Q: The target is the nitroimidazole reductase NimA from Veillonellaceae.

Target sequence: MATPFANRRFITDEKIIREVLEACKIIHIGIQDGDGVYVVPTNYGYTYEDGKLTFFTHGARSGRKWDLIQKNPHVGFEIDTGFQLVDGGEVPCNFSNAYGSIIGSGRMSVVEDNEEKCRIMTNLMKVQADRDFSFTPAMVESLGVAKIEVEEFKCKSGYLYKQKQ

Starting minibinder: MIELYFDLEEFEDEYGNDRTIIYFYKYENDKKDEKNKKLLFKFDYYIDKNGDDFKFIYFFDFKK

Predicted starting complex, target first:
Amino acid sequence: MATPFANRRFITDEKIIREVLEACKIIHIGIQDGDGVYVVPTNYGYTYEDGKLTFFTHGARSGRKWDLIQKNPHVGFEIDTGFQLVDGGEVPCNFSNAYGSIIGSGRMSVVEDNEEKCRIMTNLMKVQADRDFSFTPAMVESLGVAKIEVEEFKCKSGYLYKQKQ
Amino acid sequence: MIELYFDLEEFEDEYGNDRTIIYFYKYENDKKDEKNKKLLFKFDYYIDKNGDDFKFIYFFDFKK
């Protein structure tokens, strides 16, 4: 018999995928570093239109991750909601974990245009804080901004959808 | 859209990290003075001696 939690599936429903994208706050990015992997957690923004997923990130204008993506721009990534126990009451097989996650890979590149940085930072703050901010080029000039154009991803969700219902 | 104002600091901190901090604020009550200045959030980026970059958004007074 499989695990008691039988609703762990790859999700193709765009509504559920968007709910996971909106619920997470941190993306973990895996970047090749020689024969090893460097992992960077960061806040993100995203767009998901016409089946195309793009993540946006921010940080200092220089540093280790920028050097590494210049050498190899292909990255892996993961986002997740964490786990919450779904209490089954007096029925042990009803206990489970609520979660949502997206894993995938893509190409990471630096954004140089300040007008594009402004649009990205507005998007990022909407995802992170659910607020609409307007940025000027002067505000973003000192930021390092990047995007990940996703090439492949898979979404999994347990009881996260049911709990939101 | 919230109209933002900002201040920028770039410096080496007491531990030798290169820091960039950008403060974002608004003015309340249609008055542009220190008493009405409300800090909303800041970006605090630093690069340690190994080149590892850390980034934080700090939210003030608008999270519920």

A: All structures here are computed, so every effect on binding is a prediction rather than a measurement.

Q: What do p.Met1Phe and p.Tyr45Asn do to the binder?

A: Predicted affinity increases, making this the running best. Binder Phe1 lies against target Asp132, Phe133 and Ser134, as methionine does. In the binder's third strand, the shorter Asn45 touches only target Ala60, giving up tyrosine's hydrogen bond to His58. Elsewhere, binder Leu4 and Phe56 gain contacts. Neither change can be credited alone.

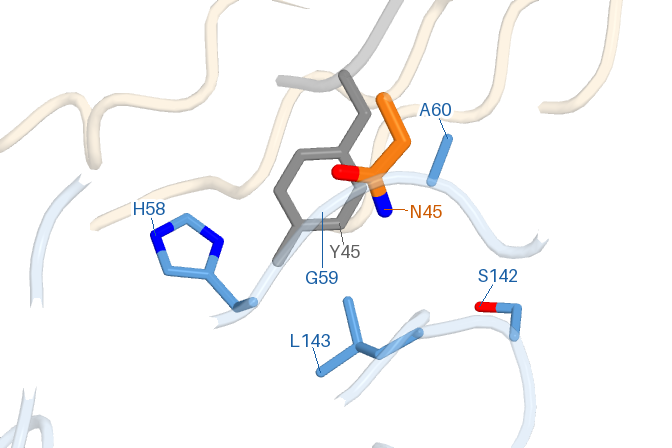
Binder p.Tyr45Asn near target His58 and Ala60, with the old side chain gray, the new one orange and target residues blue. The close-ups each come from a single predicted structure, whose polar contacts are dashed; the text counts only contacts that most of the models share.

Q: What about p.Lys64Gln, at the binder's tail?

A: Predicted affinity is essentially unchanged, so lysine stays. Either side chain only grazes target Arg131.

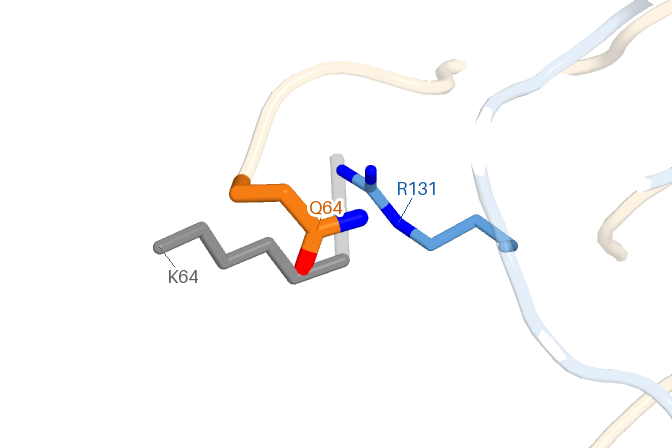
Binder p.Lys64Gln beside target Arg131.

Q: And p.Leu4Glu with p.Asp52Asn?

A: The predicted loss is large. In the running best, binder Leu4 rests on target Phe133, Phe135 and Met139, while binder Asp52 forms a salt bridge with target Arg64. The variant cannot be placed reliably. A charge facing that hydrophobic patch could be responsible, as could the missing salt bridge.

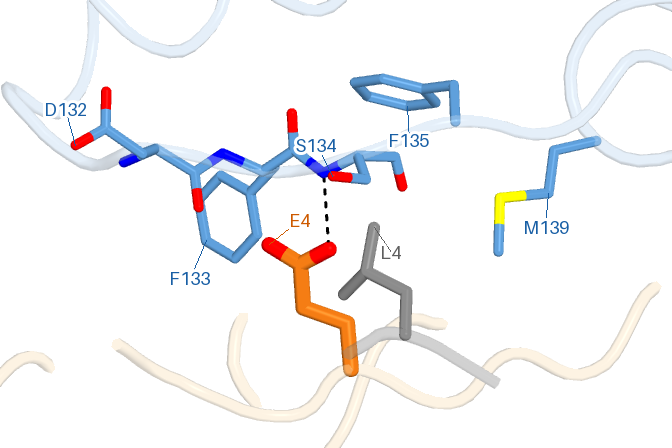
Binder p.Leu4Glu with target Phe133, Phe135 and Met139.

Q: How does p.Leu4Val fare?

A: It is predicted to bind about as well, and leucine stays. Valine no longer reaches target Phe135 but still meets Phe133 and Met139, suggesting that a smaller hydrophobic side chain suffices.

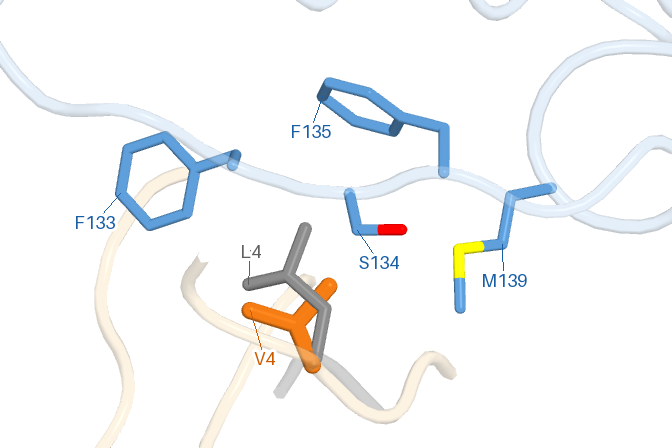
Binder p.Leu4Val with target Phe133, Phe135 and Met139.

Q: What follows from p.Ile57Met, in the fourth strand?

A: Predicted affinity decreases. Binder Ile57 touches target Asn43, Met125 and Gln128, with a backbone hydrogen bond to Asn43. Methionine reaches target His58 and Leu124 but loses that bond and the Gln128 contact. Branched isoleucine may hold the strand in place better than flexible methionine.

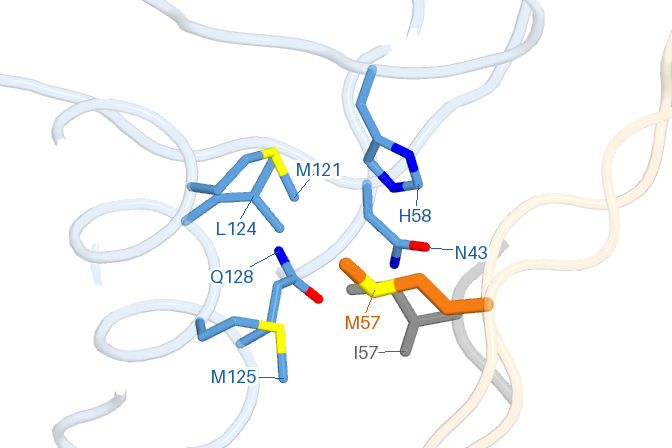
Binder p.Ile57Met among target Asn43, His58, Met125 and Gln128.

Q: And p.Phe43Leu together with p.Phe56Leu?

A: The predicted effect is neutral, and neither is kept. Binder Leu43 retains target Leu143 but loses Met121 and Met125, while binder Leu56 trades target Pro41 for Asn43. The contacts do not explain why the thinner packing is tolerated.

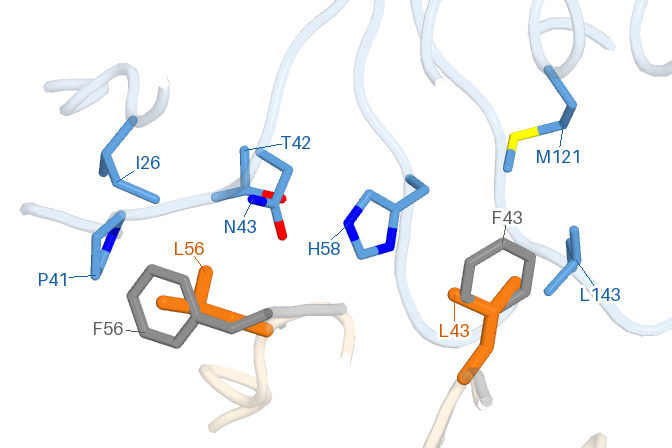
Binder p.Phe43Leu and p.Phe56Leu with target Pro41, Asn43, Met121 and Leu143.

Q: What does p.Lys55Gln do?

A: This variant is predicted to bind more tightly and becomes the running best. Like lysine, binder Gln55 lies against target His58 and Gly59, but it also hydrogen-bonds to target Lys65 and the backbone of Pro41. A neutral amide can both donate and accept hydrogen bonds, which probably suits a spot beside a target lysine better than another positive charge.

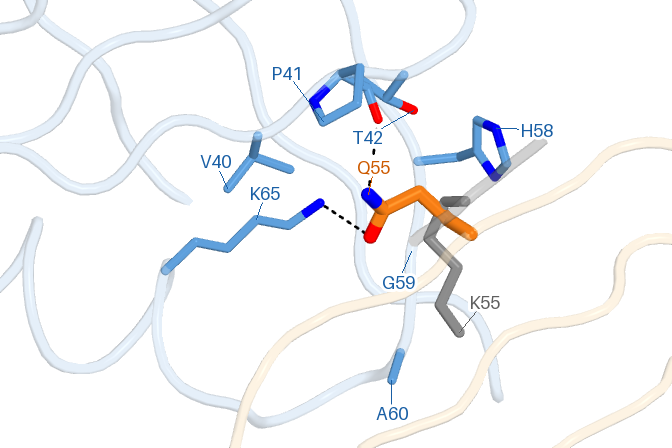
Binder p.Lys55Gln with target Pro41, Thr42, His58 and Lys65.

Q: What if p.Asn45Tyr restores the tyrosine?

A: Predicted affinity holds level, so asparagine stays. Binder Tyr45 regains its hydrogen bond to target His58 and its contact with Leu143, but gives up asparagine's bond to the backbone of target Gly59. The exchange may roughly balance.

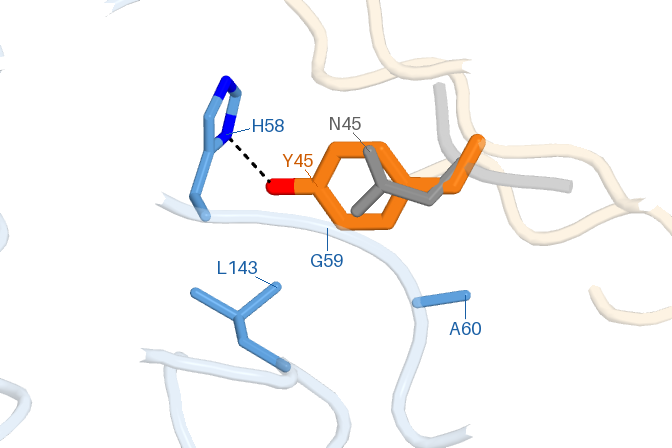
Binder p.Asn45Tyr with target His58, Gly59, Ala60 and Leu143.

Q: And p.Asn45Tyr paired with p.Leu4Met?

A: There is no clear predicted gain or loss, and the running best stands. Tyrosine makes the same exchange, and binder Met4 covers target Phe133, Phe135 and Met139 just as leucine does.

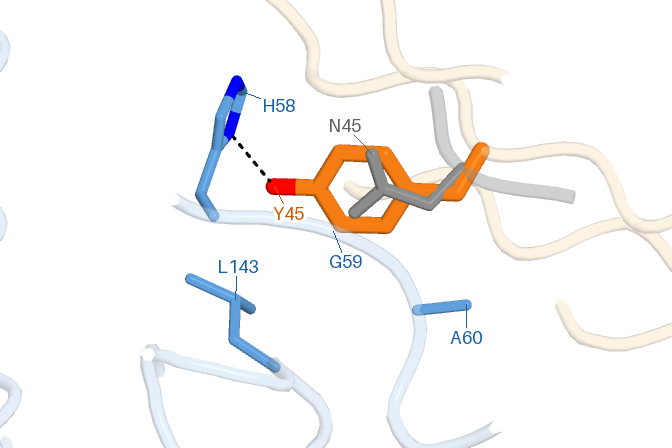
Binder p.Asn45Tyr in the paired variant, near target His58 and Leu143.

Q: What about p.Leu4Met alone?

A: It is expected to be an equivalent binder and is not adopted. One hydrophobic side chain replaces another on the same target patch.

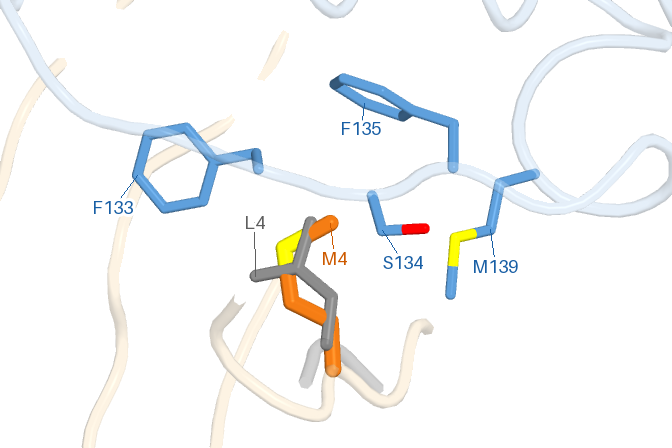
Binder p.Leu4Met with target Phe133, Phe135 and Met139.

Q: And p.Leu4Met with p.Lys63Phe?

A: Predicted binding is about the same, so neither carries forward. Binder Lys63 has no lasting contact, whereas Phe63 settles on target Ala129, Arg131 and Phe133. However, binder Phe62 loses those very contacts, so one ring apparently substitutes for its neighbor.

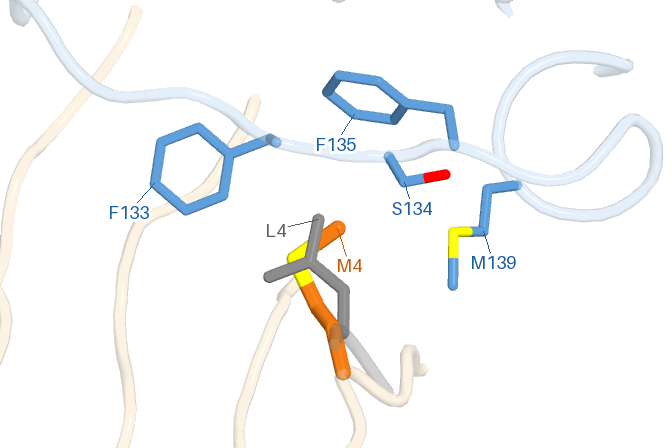
Binder p.Leu4Met in this pairing, beside target Phe133, Phe135 and Met139.

Q: How does p.Lys63Phe do by itself?

A: The predicted effect is again neutral, leaving the running best in place. Binder Phe63 also reaches target Met125 here, but still displaces binder Phe62. A new contact has to be weighed against what it replaces.

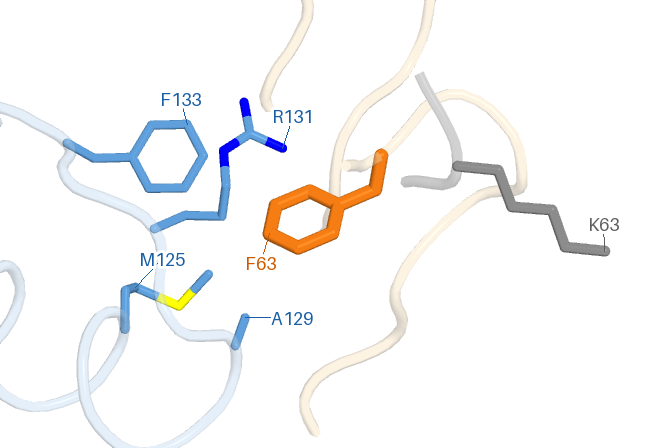
Binder p.Lys63Phe near target Met125, Ala129, Arg131 and Phe133, with the old binder laid onto the new pose.

Q: What happens with p.Phe1Val?

A: Predicted affinity hardly moves, and phenylalanine stays. Valine loses steady contact with target Asp132, Phe133 and Ser134, which suggests that this terminal packing contributes little here.

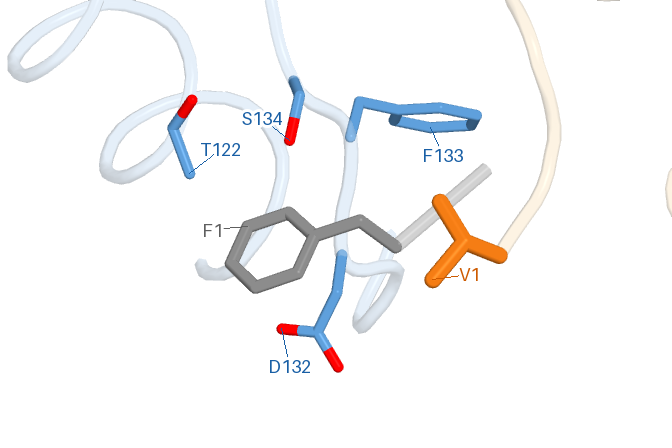
Binder p.Phe1Val with target Asp132, Phe133 and Ser134.

Q: What about combining p.Leu4Met, p.Leu40Ile, p.Asn45Tyr and p.Lys63Phe?

A: This brings a predicted gain, and all four enter the running best. Binder Ile40 rests against target Phe133, which leucine only brushes. Binder Met4 keeps the hydrophobic patch, Tyr45 bonds to target His58, and binder Phe63 covers target Ala129, Arg131 and Phe133. Binder Ile2 adds a backbone hydrogen bond with target Ser134. Only p.Leu40Ile is new, but no variant isolates it, so the benefit may depend on the combination.

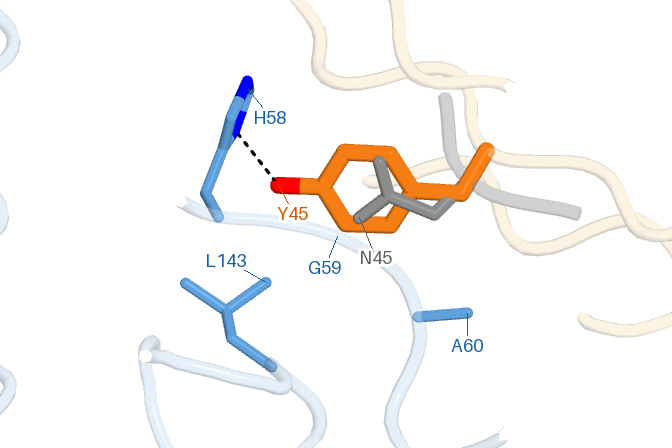
Binder p.Asn45Tyr in the combined variant, with target His58, Gly59, Ala60 and Leu143.

Q: And p.Glu3Lys, p.Phe6Asn, p.Phe41Tyr and p.Phe63Ser?

A: Predicted affinity decreases sharply. Binder Asn6 loses target Ala138, binder Tyr41 trades target Phe135 for Ala129, and binder Lys3 and Ser63 make no stable contact. Putting polar groups where phenylalanines meet hydrophobic surface is a plausible cause, though the changes cannot be separated.

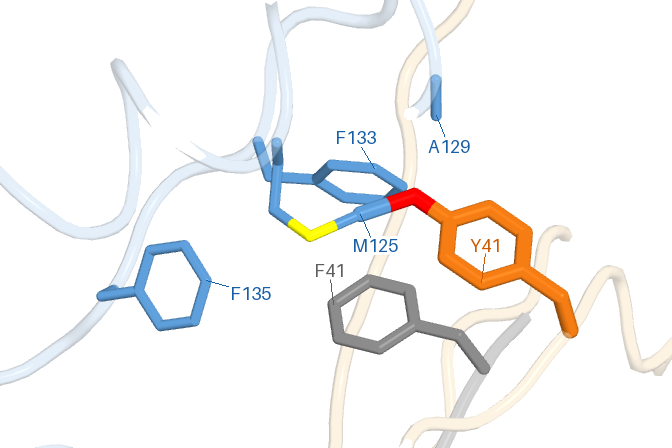
Binder p.Phe41Tyr with target Met125, Ala129, Phe133 and Phe135.

Q: How about p.Glu3Lys, p.Phe6Met, p.Asp53Phe and p.Phe63Tyr?

A: This is expected to be a much weaker binder. Binder Asp53 hydrogen-bonds to target Tyr38 and the backbone of Arg64 and Lys65, and forms a salt bridge with that lysine. Phenylalanine keeps none of this, which may account for much of the loss. However, binder Met6 also loses target Ala138, and binder Lys3 and Tyr63 find no steady partner.

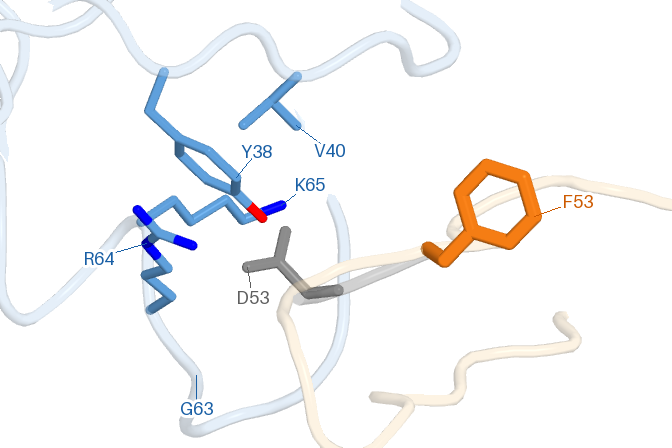
Binder p.Asp53Phe with target Tyr38, Arg64 and Lys65.

Q: What do p.Leu8Asp, p.Phe24Leu, p.Phe41Met and p.Asp52Asn do?

A: The predicted effect is strongly negative. Binder Leu24 only skims target Phe135 and Met139, which phenylalanine covers, and binder Met41 loses target Phe135. Binder Asn52 reduces the salt bridge with target Arg64 to a hydrogen bond. Binder Asp8 now hydrogen-bonds to target Ser142, but that apparently cannot offset the lost aromatic packing and charge pairing.

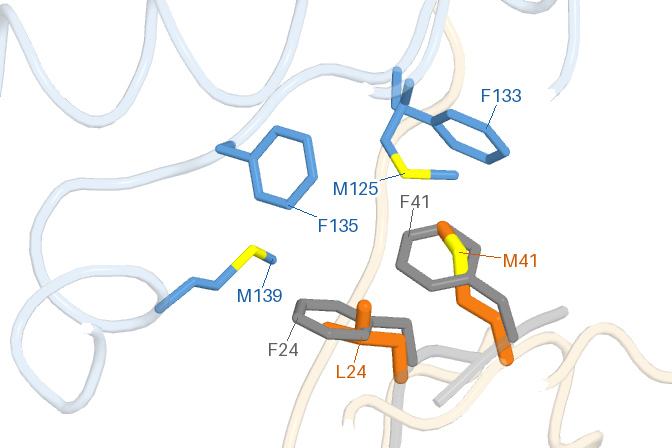
Binder p.Phe24Leu and p.Phe41Met with target Met125, Phe133, Phe135 and Met139.

Q: And p.Phe1Met, p.Met4Leu, p.Gln55Lys and p.Phe63Lys?

A: The variant is predicted to bind far more weakly. Binder Lys55 puts a like charge beside target Lys65 in place of a hydrogen bond, and nearby binder Asp53 loses its bonds to target Tyr38 and Arg64. Binder Met1 stays in contact, but Lys63 disengages and Leu4 touches only target Phe133. Repulsion probably contributes, in keeping with the earlier result at position 55. This is also the starting sequence plus p.Leu40Ile, so that change alone does not reproduce the running best.

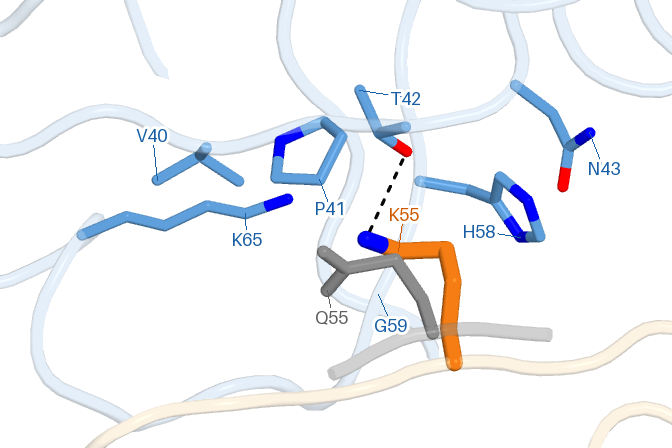
Binder p.Gln55Lys with target Pro41, Thr42, His58 and Lys65.

Q: Which design is best overall?

A: The variant that combines changes at positions 4, 40, 45 and 63, which is predicted to bind far more tightly than the start, with a confidently modelled interface. Relative to the start it carries p.Met1Phe, p.Leu4Met, p.Leu40Ile, p.Lys55Gln and p.Lys63Phe, with Tyr45 restored.

Final sequence: FIEMYFDLEEFEDEYGNDRTIIYFYKYENDKKDEKNKKLIFKFDYYIDKNGDDFQFIYFFDFFK

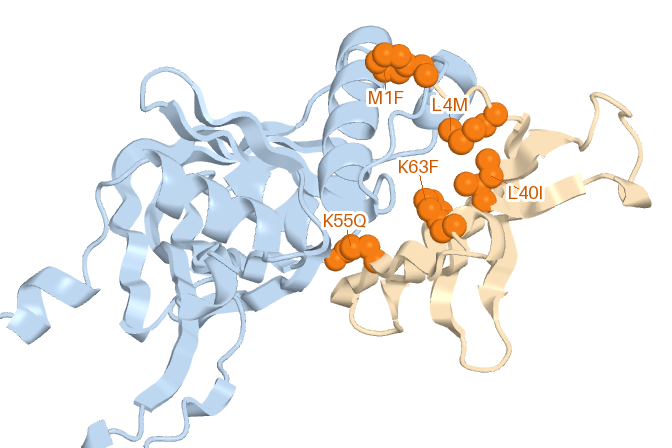
The final complex, with the target pale blue, the binder pale orange and side chains that differ from the start as orange spheres.

Q: What does this target want from a binder?

A: The predictions favor hydrophobic cover over target Met125, Phe133, Phe135 and Met139, supplied by binder Phe6, Phe24 and Phe41 and a nonpolar residue at position 4, where leucine, valine and methionine all serve. The case for those rings rests on variants with several changes. Isoleucine is preferred to methionine at binder position 57, and a phenylalanine at 62 or 63 can occupy the surface by target Ala129 and Arg131.

Around target Arg64 and Lys65, they favor acidic or hydrogen-bonding partners: binder Asp52, Asp53 and Gln55, the last being the only predicted gain traced to a single change. Binder position 45 accepts tyrosine or asparagine. The predictions argue against a positive charge beside target Lys65, removing the binder's nearby aspartates, and placing polar or charged side chains on the hydrophobic patch.